Seeing how residue swaps shape a minibinder

The target is a DUF4351 domain-containing protein from an unclassified Rhodopirellula.

Target sequence: MQRDEQARLEAAEERGEARGEAIGRVRVLQSLAGVAESTIEDLRMRSSEELAAMEVALKRQLRERN

Starting binder: MEEERERRRKERIVEIPKRIVRVVAKDSPDYSEEDVERFEEEIERLAEELPPEELEEEAERELREFLERKPNPNAKVYIEMFREAVEIERERE

Predicted structure:
Amino acid sequence: MQRDEQARLEAAEERGEARGEAIGRVRVLQSLAGVAESTIEDLRMRSSEELAAMEVALKRQLRERN
Amino acid sequence: MEEERERRRKERIVEIPKRIVRVVAKDSPDYSEEDVERFEEEIERLAEELPPEELEEEAERELREFLERKPNPNAKVYIEMFREAVEIERERE
């Protein structure tokens, strides 16, 4: 097995773990902000960039409540 | 009044871990509704006994114990979110 292929497999696993963490963060942030909670399935269809944008917007809502 | 501000602060500190636990339990069969209710009762009890700073520390410990009863790959993420949410509430007050 070539080292380059092993590195690619490890990078893919790290991206999967990071996406799972981002999905969890979004769901918790939605709950804290009091907004409708997206399902895990819906969030899995979003890009990592979309999830990051959702986090930024939700944290802004938490800071600006009231 | 400072006492009213302190009470509101503790209510927010209590709400944060309750919401985290509810999301975690909804997303994982490893946590039952009974587990959640027991956690919520303990957090409320601590809020009656502790000032806000100590409550924050004890709530984090209780949350960690709840999350780590079973292997949970997101446990660290949820603890960091608890800390961040509490800091946001502190900044808003």
């Amino acid at each position: 097995m070539q080292r380059d292929e092993q590195a690619r497999l490890e990078a893919a696993e790290e991206r999967g773990e990071a996406r799972g963490e981002a999905i969890g963060r979004v769901r918790v942030l939605q709950s804290l902000a009091g907004v409708a909670e997206s399902t895990i399935e819906d969030l899995r269809m979003r890009s990592s960039e979309e999830l990051a944008a959702m986090e930024v917007a939700l944290k802004r809502q938490l800071r600006e409540r009231n | 009044m400072e006492e009213e501000r302190e009470r509101r602060r503790k209510e927010r500190i209590v709400e944060i871990p309750k919401r985290i636990v509810r999301v975690v339990a909804k997303d994982s069969p490893d946590y039952s509704e009974e587990d959640v209710e027991r956690f919520e009762e303990e957090i409320e009890r601590l809020a009656e006994e502790l000032p806000p700073e100590e409550l924050e520390e004890e709530a984090e410990r209780e949350l960690r114990e709840f999350l780590e009863r079973k292997p949970n790959p997101n446990a660290k993420v949820y603890i960091e979110m608890f800390r961040e949410a509490v800091e946001i509430e502190r900044e808003r007050e």

All structures and binding outcomes here are computed predictions, not laboratory measurements.

Q: What does Arg19→His + Asn74→Phe, in the binder's first and fourth helices, do to the starting design?

A: It is predicted to improve binding and becomes the incumbent, the design on which further swaps are made. His19 keeps arginine's packing against target Ser31 and Leu32 and its hydrogen bond to the Ser31 backbone, and adds a bond to the serine side chain. Asn74 only grazes target Glu21, whereas Phe74 lies against both it and Gly20, where the lack of a side chain can leave room for a ring. Either swap could account for the gain.

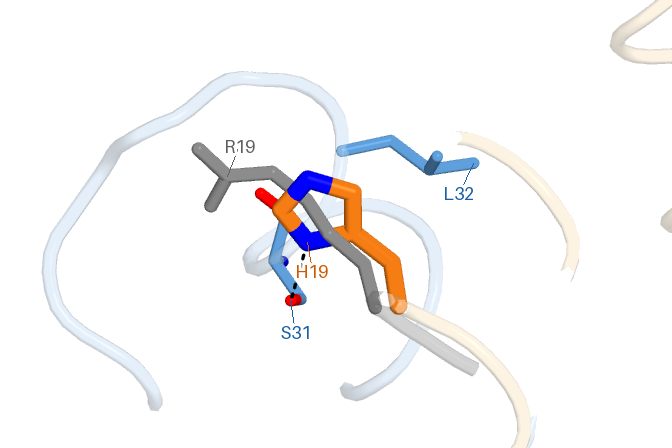
Arg19→His beside target Ser31 and Leu32, with the old side chain gray, the new one orange and target residues blue. These views use one predicted model apiece and draw its polar contacts as dashes; only those that persist from model to model count as bonds in the text.

Q: How does His19→Ser + Asp27→Phe, both in the first helix, fare?

A: It scores far below the incumbent. Ser19 still hydrogen-bonds to target Ser31 but loses the backbone bond and the packing there. Phe27 keeps aspartate's contact with target Ile40 but, being uncharged, gives up the salt bridge to target Arg27. Both losses may contribute.

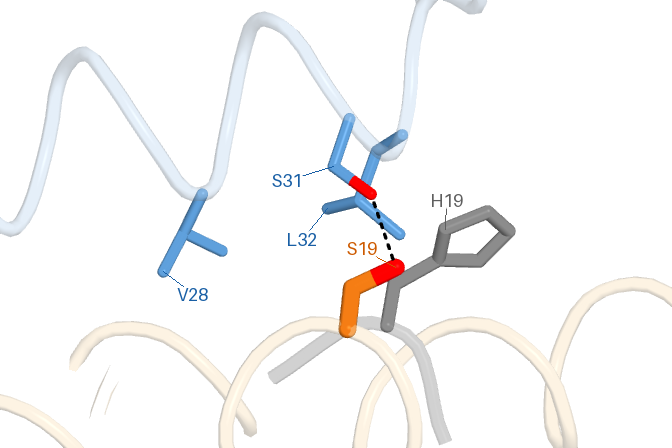
His19→Ser near target Val28, Ser31 and Leu32.

Q: What happens with Arg92→Lys, at the end of the fourth helix?

A: The modelled interaction gets stronger, and Lys92 is carried forward. Like arginine, it hydrogen-bonds to the backbone of target Leu62 and Arg65 and touches Arg63, but here it no longer presses its positive charge close to Arg65. Reduced repulsion is a plausible reason.

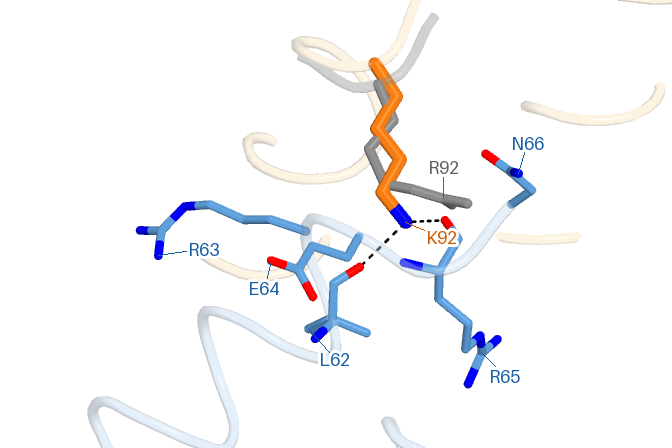
Arg92→Lys with target residues Leu62 through Asn66.

Q: What about Ser32→Thr + Glu49→Arg, in a binder loop and the second helix?

A: The prediction is essentially unchanged, so the incumbent stays. Neither position has lasting contact with the target, before or after.

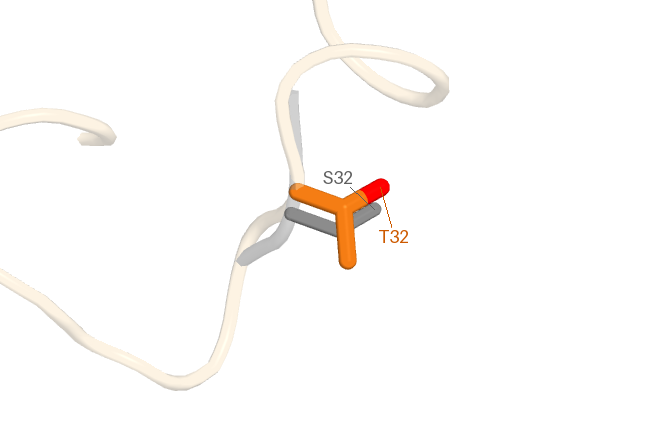
Ser32→Thr, with no target residue near enough to draw.

Q: How does Ser28→Asn + Arg69→Ala + Met81→His compare?

A: It comes out far behind in the prediction. The first two swaps lie at loop positions that do not engage the target. Met81, in the fourth helix, nestles against target Arg25, Val28 and Leu29, and histidine retains only the latter two. Binder Val77 also loses Arg25. Suspicion falls on position 81, though this trial does not isolate it.

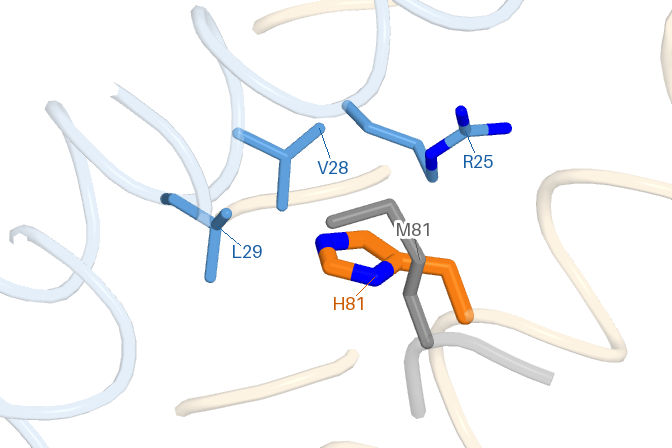
Met81→His facing target Arg25, Val28 and Leu29.

Q: What does Met81→His do alone?

A: It is predicted to impair binding severely. The binder cannot be placed reliably, so there are no new contacts to read. In this design, a rigid, polar ring seems a poor substitute for flexible methionine on a largely hydrophobic patch.

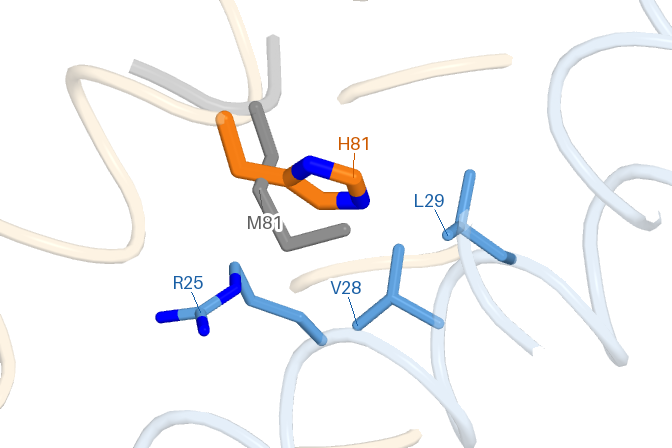
The single swap Met81→His, with target Arg25, Val28 and Leu29.

Q: Where does Ser28→Asn + Met81→His land?

A: It scores far below the incumbent, again without a trustworthy bound arrangement. The loop swap does not compensate for the histidine.

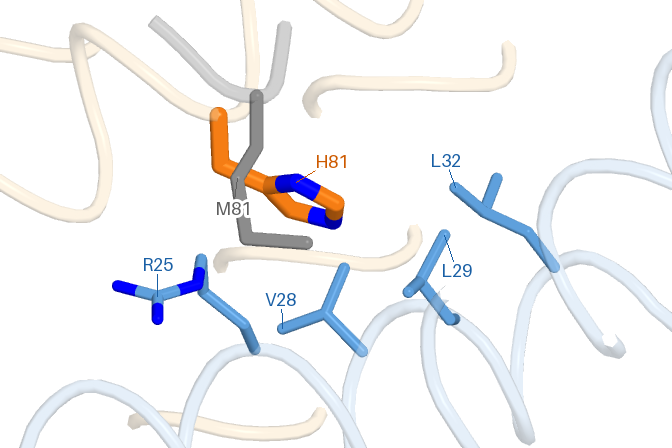
Met81→His near target Arg25, Val28, Leu29 and Leu32.

Q: What is the effect of His19→Phe + Phe74→Ile + Ala85→Leu, spread over the first and fourth helices?

A: The modelled interaction gets weaker. Phe19 still lies against target Ser31 and Leu32, but its ring has no nitrogens to make histidine's hydrogen bonds. Ile74 loses the contacts that phenylalanine makes with target Gly20 and Glu21. Where Ala85 only brushes target Leu32, leucine reaches target Leu29, but any benefit from that seems outweighed by the losses.

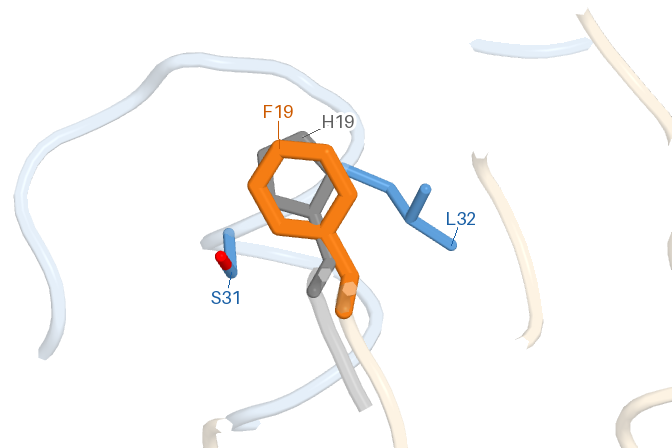
His19→Phe beside target Ser31 and Leu32.

Q: What comes of Val77→Ala + Met81→His + Ala85→Leu, along one face of the fourth helix?

A: It comes out ahead in the prediction, and all three swaps join the incumbent. His81 now keeps methionine's contacts with target Arg25, Val28 and Leu29 and adds a hydrogen bond to the Arg25 backbone. Ala77 still touches target Glu21 but releases Arg25, while Leu85 rests against target Leu32, which alanine scarcely reaches. Binder Glu89 also gains a salt bridge to target Arg65.

Since histidine alone does so poorly, its effect appears to depend on one or both neighbours. Perhaps the smaller residue at 77 makes room for the ring, or the larger one at 85 steadies the helix against the target.

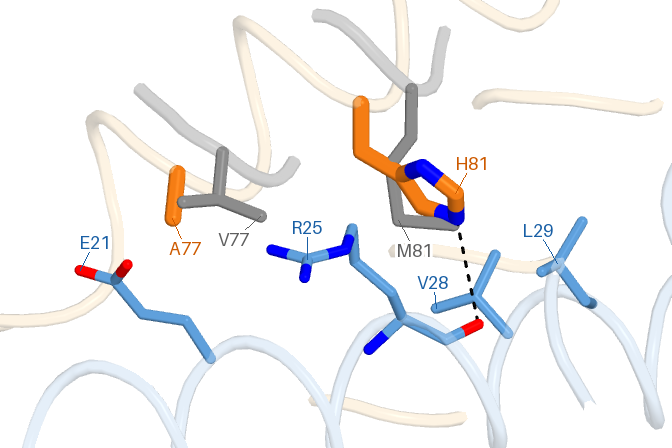
Met81→His and Val77→Ala with target Glu21, Arg25, Val28 and Leu29.

Q: How does His19→Tyr + Lys26→His + Asp27→Val, all in the first helix, turn out?

A: It is predicted to impair binding greatly. Tyr19 preserves the packing against target Ser31 and Leu32 but makes neither hydrogen bond to the serine. In the incumbent, Lys26 forms a salt bridge with target Glu37, and Asp27 another with target Arg27. Both vanish: His26 merely skims the target, and Val27 keeps only the contact with target Ile40. Removing so many polar links from one helix probably explains the size of the drop.

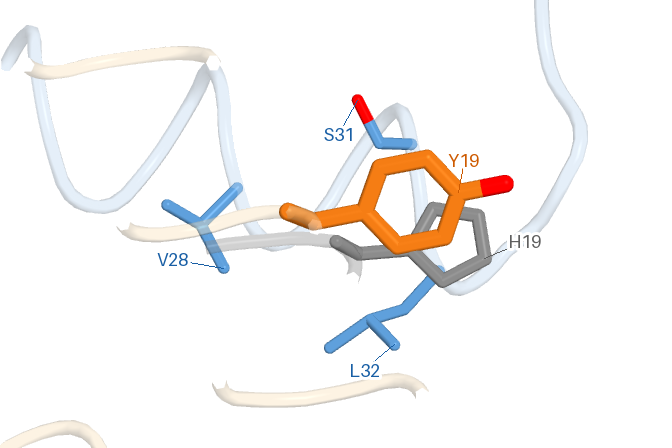
His19→Tyr near target Val28, Ser31 and Leu32.

Q: What follows from Glu84→Gln + Leu85→Gly, side by side in the fourth helix?

A: The design scores far below the incumbent, and its placement is too uncertain to give contacts. Glutamine lacks the charge with which Glu84 pairs with target Lys59. Glycine has no side chain to replace leucine against target Leu32, and it also tends to loosen helices. Any of these could be responsible.

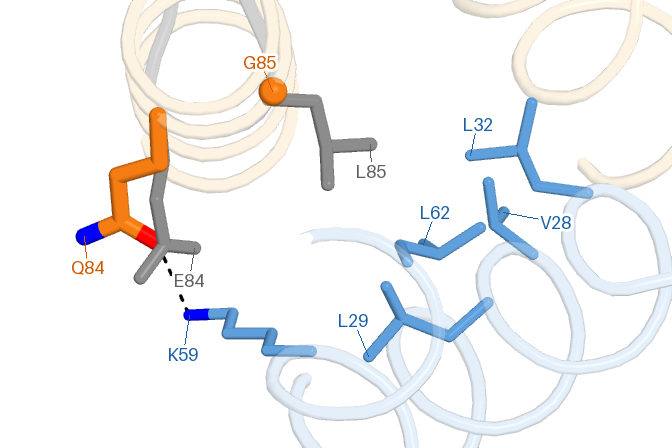
Leu85→Gly and Glu84→Gln with target Val28, Leu29, Leu32, Lys59 and Leu62.

Q: What does Glu53→Asp do in the third helix?

A: It comes out about level in the prediction and is not kept. The swap shortens a side chain while preserving its charge, and neither version holds any steady contact with the target.

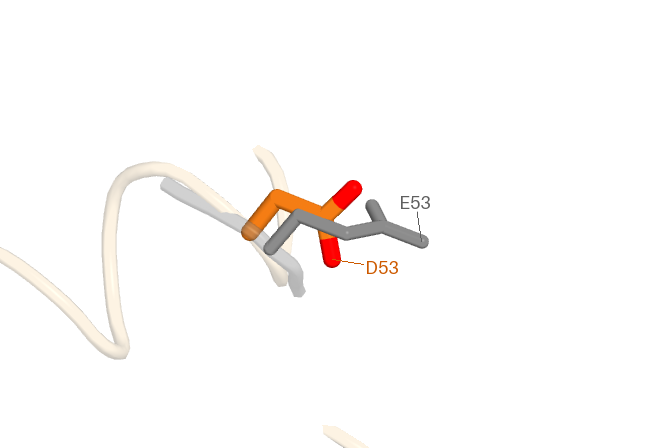
Glu53→Asp, with no target residue close enough to show.

Q: How does Glu84→Arg fare?

A: The modelled interaction gets weaker. Glutamate both lies against target Lys59 and forms a salt bridge with it, whereas arginine, positive like the lysine, finds no lasting partner. Binder Glu15 also loses its contact with target Leu32 and its salt bridge to target Arg65. As a single swap, this suggests that a negative charge at 84 is useful.

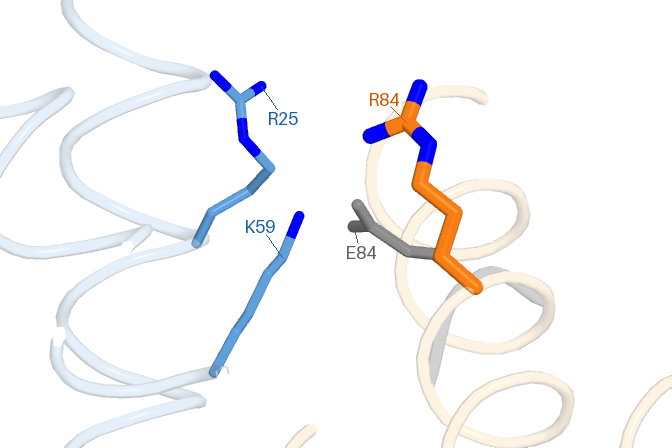
Glu84→Arg with target Arg25 and Lys59.

Q: What happens with His19→Tyr by itself?

A: It comes out behind in the prediction. Tyrosine again covers target Ser31 and Leu32 without either hydrogen bond, and binder Asp27 slips away from target Ile40. A ring alone therefore seems insufficient at 19. The drop is smaller than when positions 26 and 27 change too, which implies that one or both of those swaps carry a cost of their own.

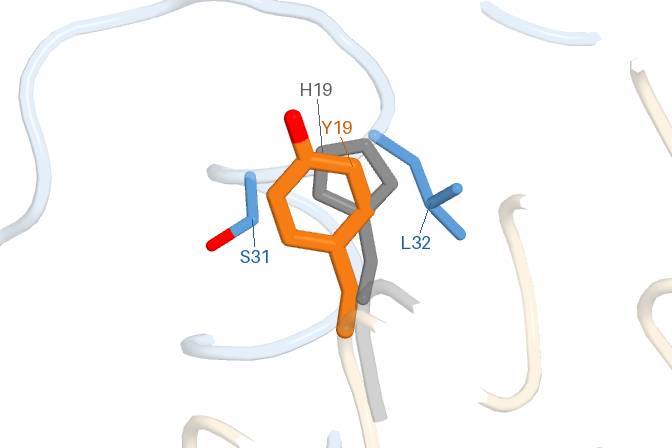
The single swap His19→Tyr, beside target Ser31 and Leu32.

Q: Where does Arg12→Gln + Phe74→Tyr + Ala77→Lys land?

A: It scores far below the incumbent. Arg12, in the first helix, lies against target Arg65 despite their shared charge and hydrogen-bonds to the backbone of target Asn66; glutamine loses that bond and hardly reaches Arg65. Tyr74 keeps the contacts with target Gly20 and Glu21, and Lys77 keeps the one with Glu21. The loss at 12 may contribute, but the contacts do not clearly explain so large a fall.

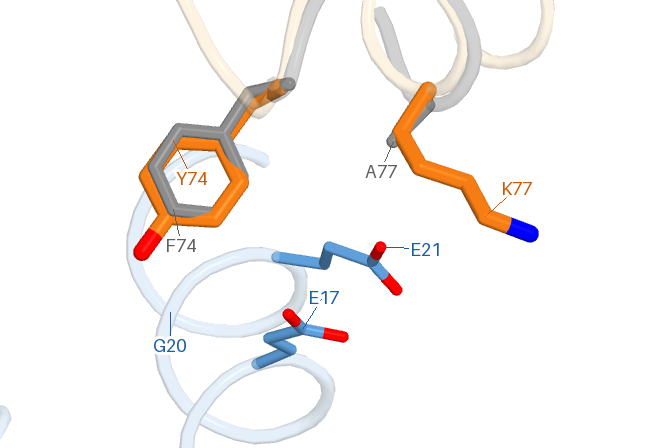
Phe74→Tyr and Ala77→Lys near target Glu17, Gly20 and Glu21.

Q: What about His19→Arg + Phe74→Leu + His81→Met, which returns two positions to their starting residues?

A: It is predicted to impair binding. Arg19 adds a contact with target Val28 and still bonds to the Ser31 side chain, but not to its backbone. Leu74 touches target Glu21 but not Gly20. Met81 covers the same three target residues as histidine, without the hydrogen bond to the Arg25 backbone. Binder Lys26 also loses its salt bridge to target Glu37 and sits near the positive target Arg27. The cost cannot be assigned to any one swap.

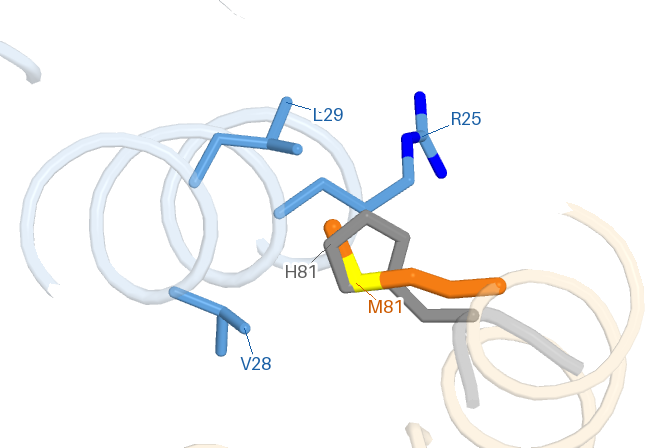
His81→Met facing target Arg25, Val28 and Leu29.

Q: How does Asp27→His + Lys92→Leu compare?

A: The modelled interaction gets much weaker. His27 stays against target Ile40 but trades the salt bridge to target Arg27 for a hydrogen bond. In the incumbent, Lys92 now sits near the like charge of target Arg65. Leucine removes that pairing and touches target Arg63 and Asn66, but cannot make lysine's bonds to the backbone of Leu62 and Arg65. A new salt bridge from binder Glu91 to target Arg63 apparently does not make up for these losses.

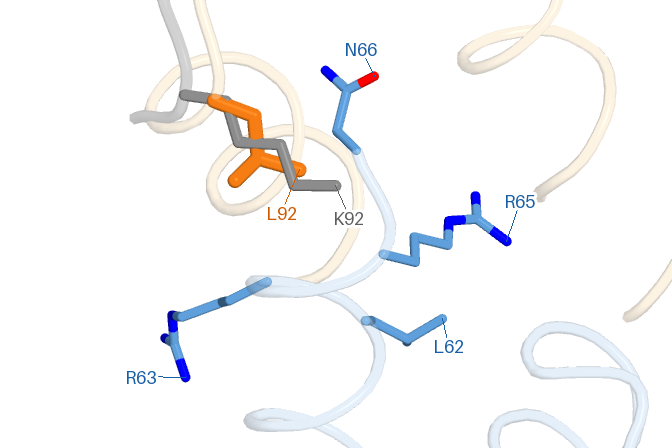
Lys92→Leu with target Leu62, Arg63, Arg65 and Asn66.

The best design overall is the incumbent from the ninth trial, which scores far above the start and has a confidently predicted interface. It carries Arg19→His + Asn74→Phe + Val77→Ala + Met81→His + Ala85→Leu + Arg92→Lys.

Final binder: MEEERERRRKERIVEIPKHIVRVVAKDSPDYSEEDVERFEEEIERLAEELPPEELEEEAERELREFLERKPNPFAKAYIEHFRELVEIEREKE

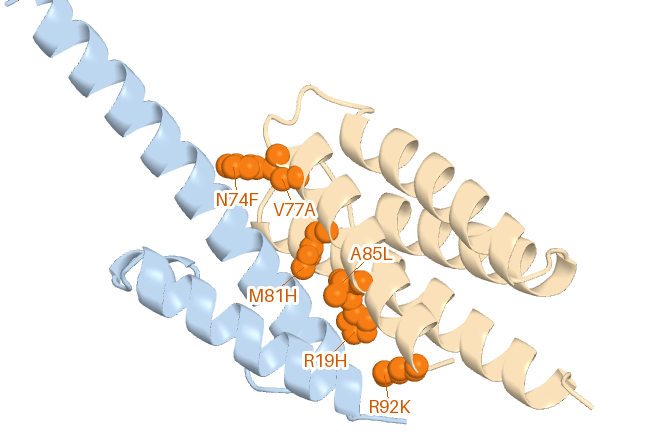
The whole final complex, with the target pale blue, the binder pale orange and the side chains that differ from the start as orange spheres.

The predictions favor a binder whose first and fourth helices cover target Val28, Leu29 and Leu32, with polar links around that hydrophobic patch. On the first helix, they favor histidine at 19, which bonds to both the side chain and backbone of target Ser31, along with Lys26 and Asp27 opposite target Glu37 and Arg27. Arg12 may also be worth keeping for its bond to target Asn66.

On the fourth helix, they favor phenylalanine at 74 over target Gly20, though that swap is never tested alone, and a small Ala77, a hydrogen-bonding His81 and a hydrophobic Leu85 taken as a set. An acidic residue at 84 suits target Lys59, and lysine at 92 reaches the backbone near the target's end. The changes to avoid are adding His81 without its accompanying swaps, giving up the hydrogen bonds at 19 and reversing the charge at 84. Removing the charge at 27 or placing glycine at 85 also looks costly, though only combined swaps test either, while the trials confined to positions away from the interface make little predicted difference.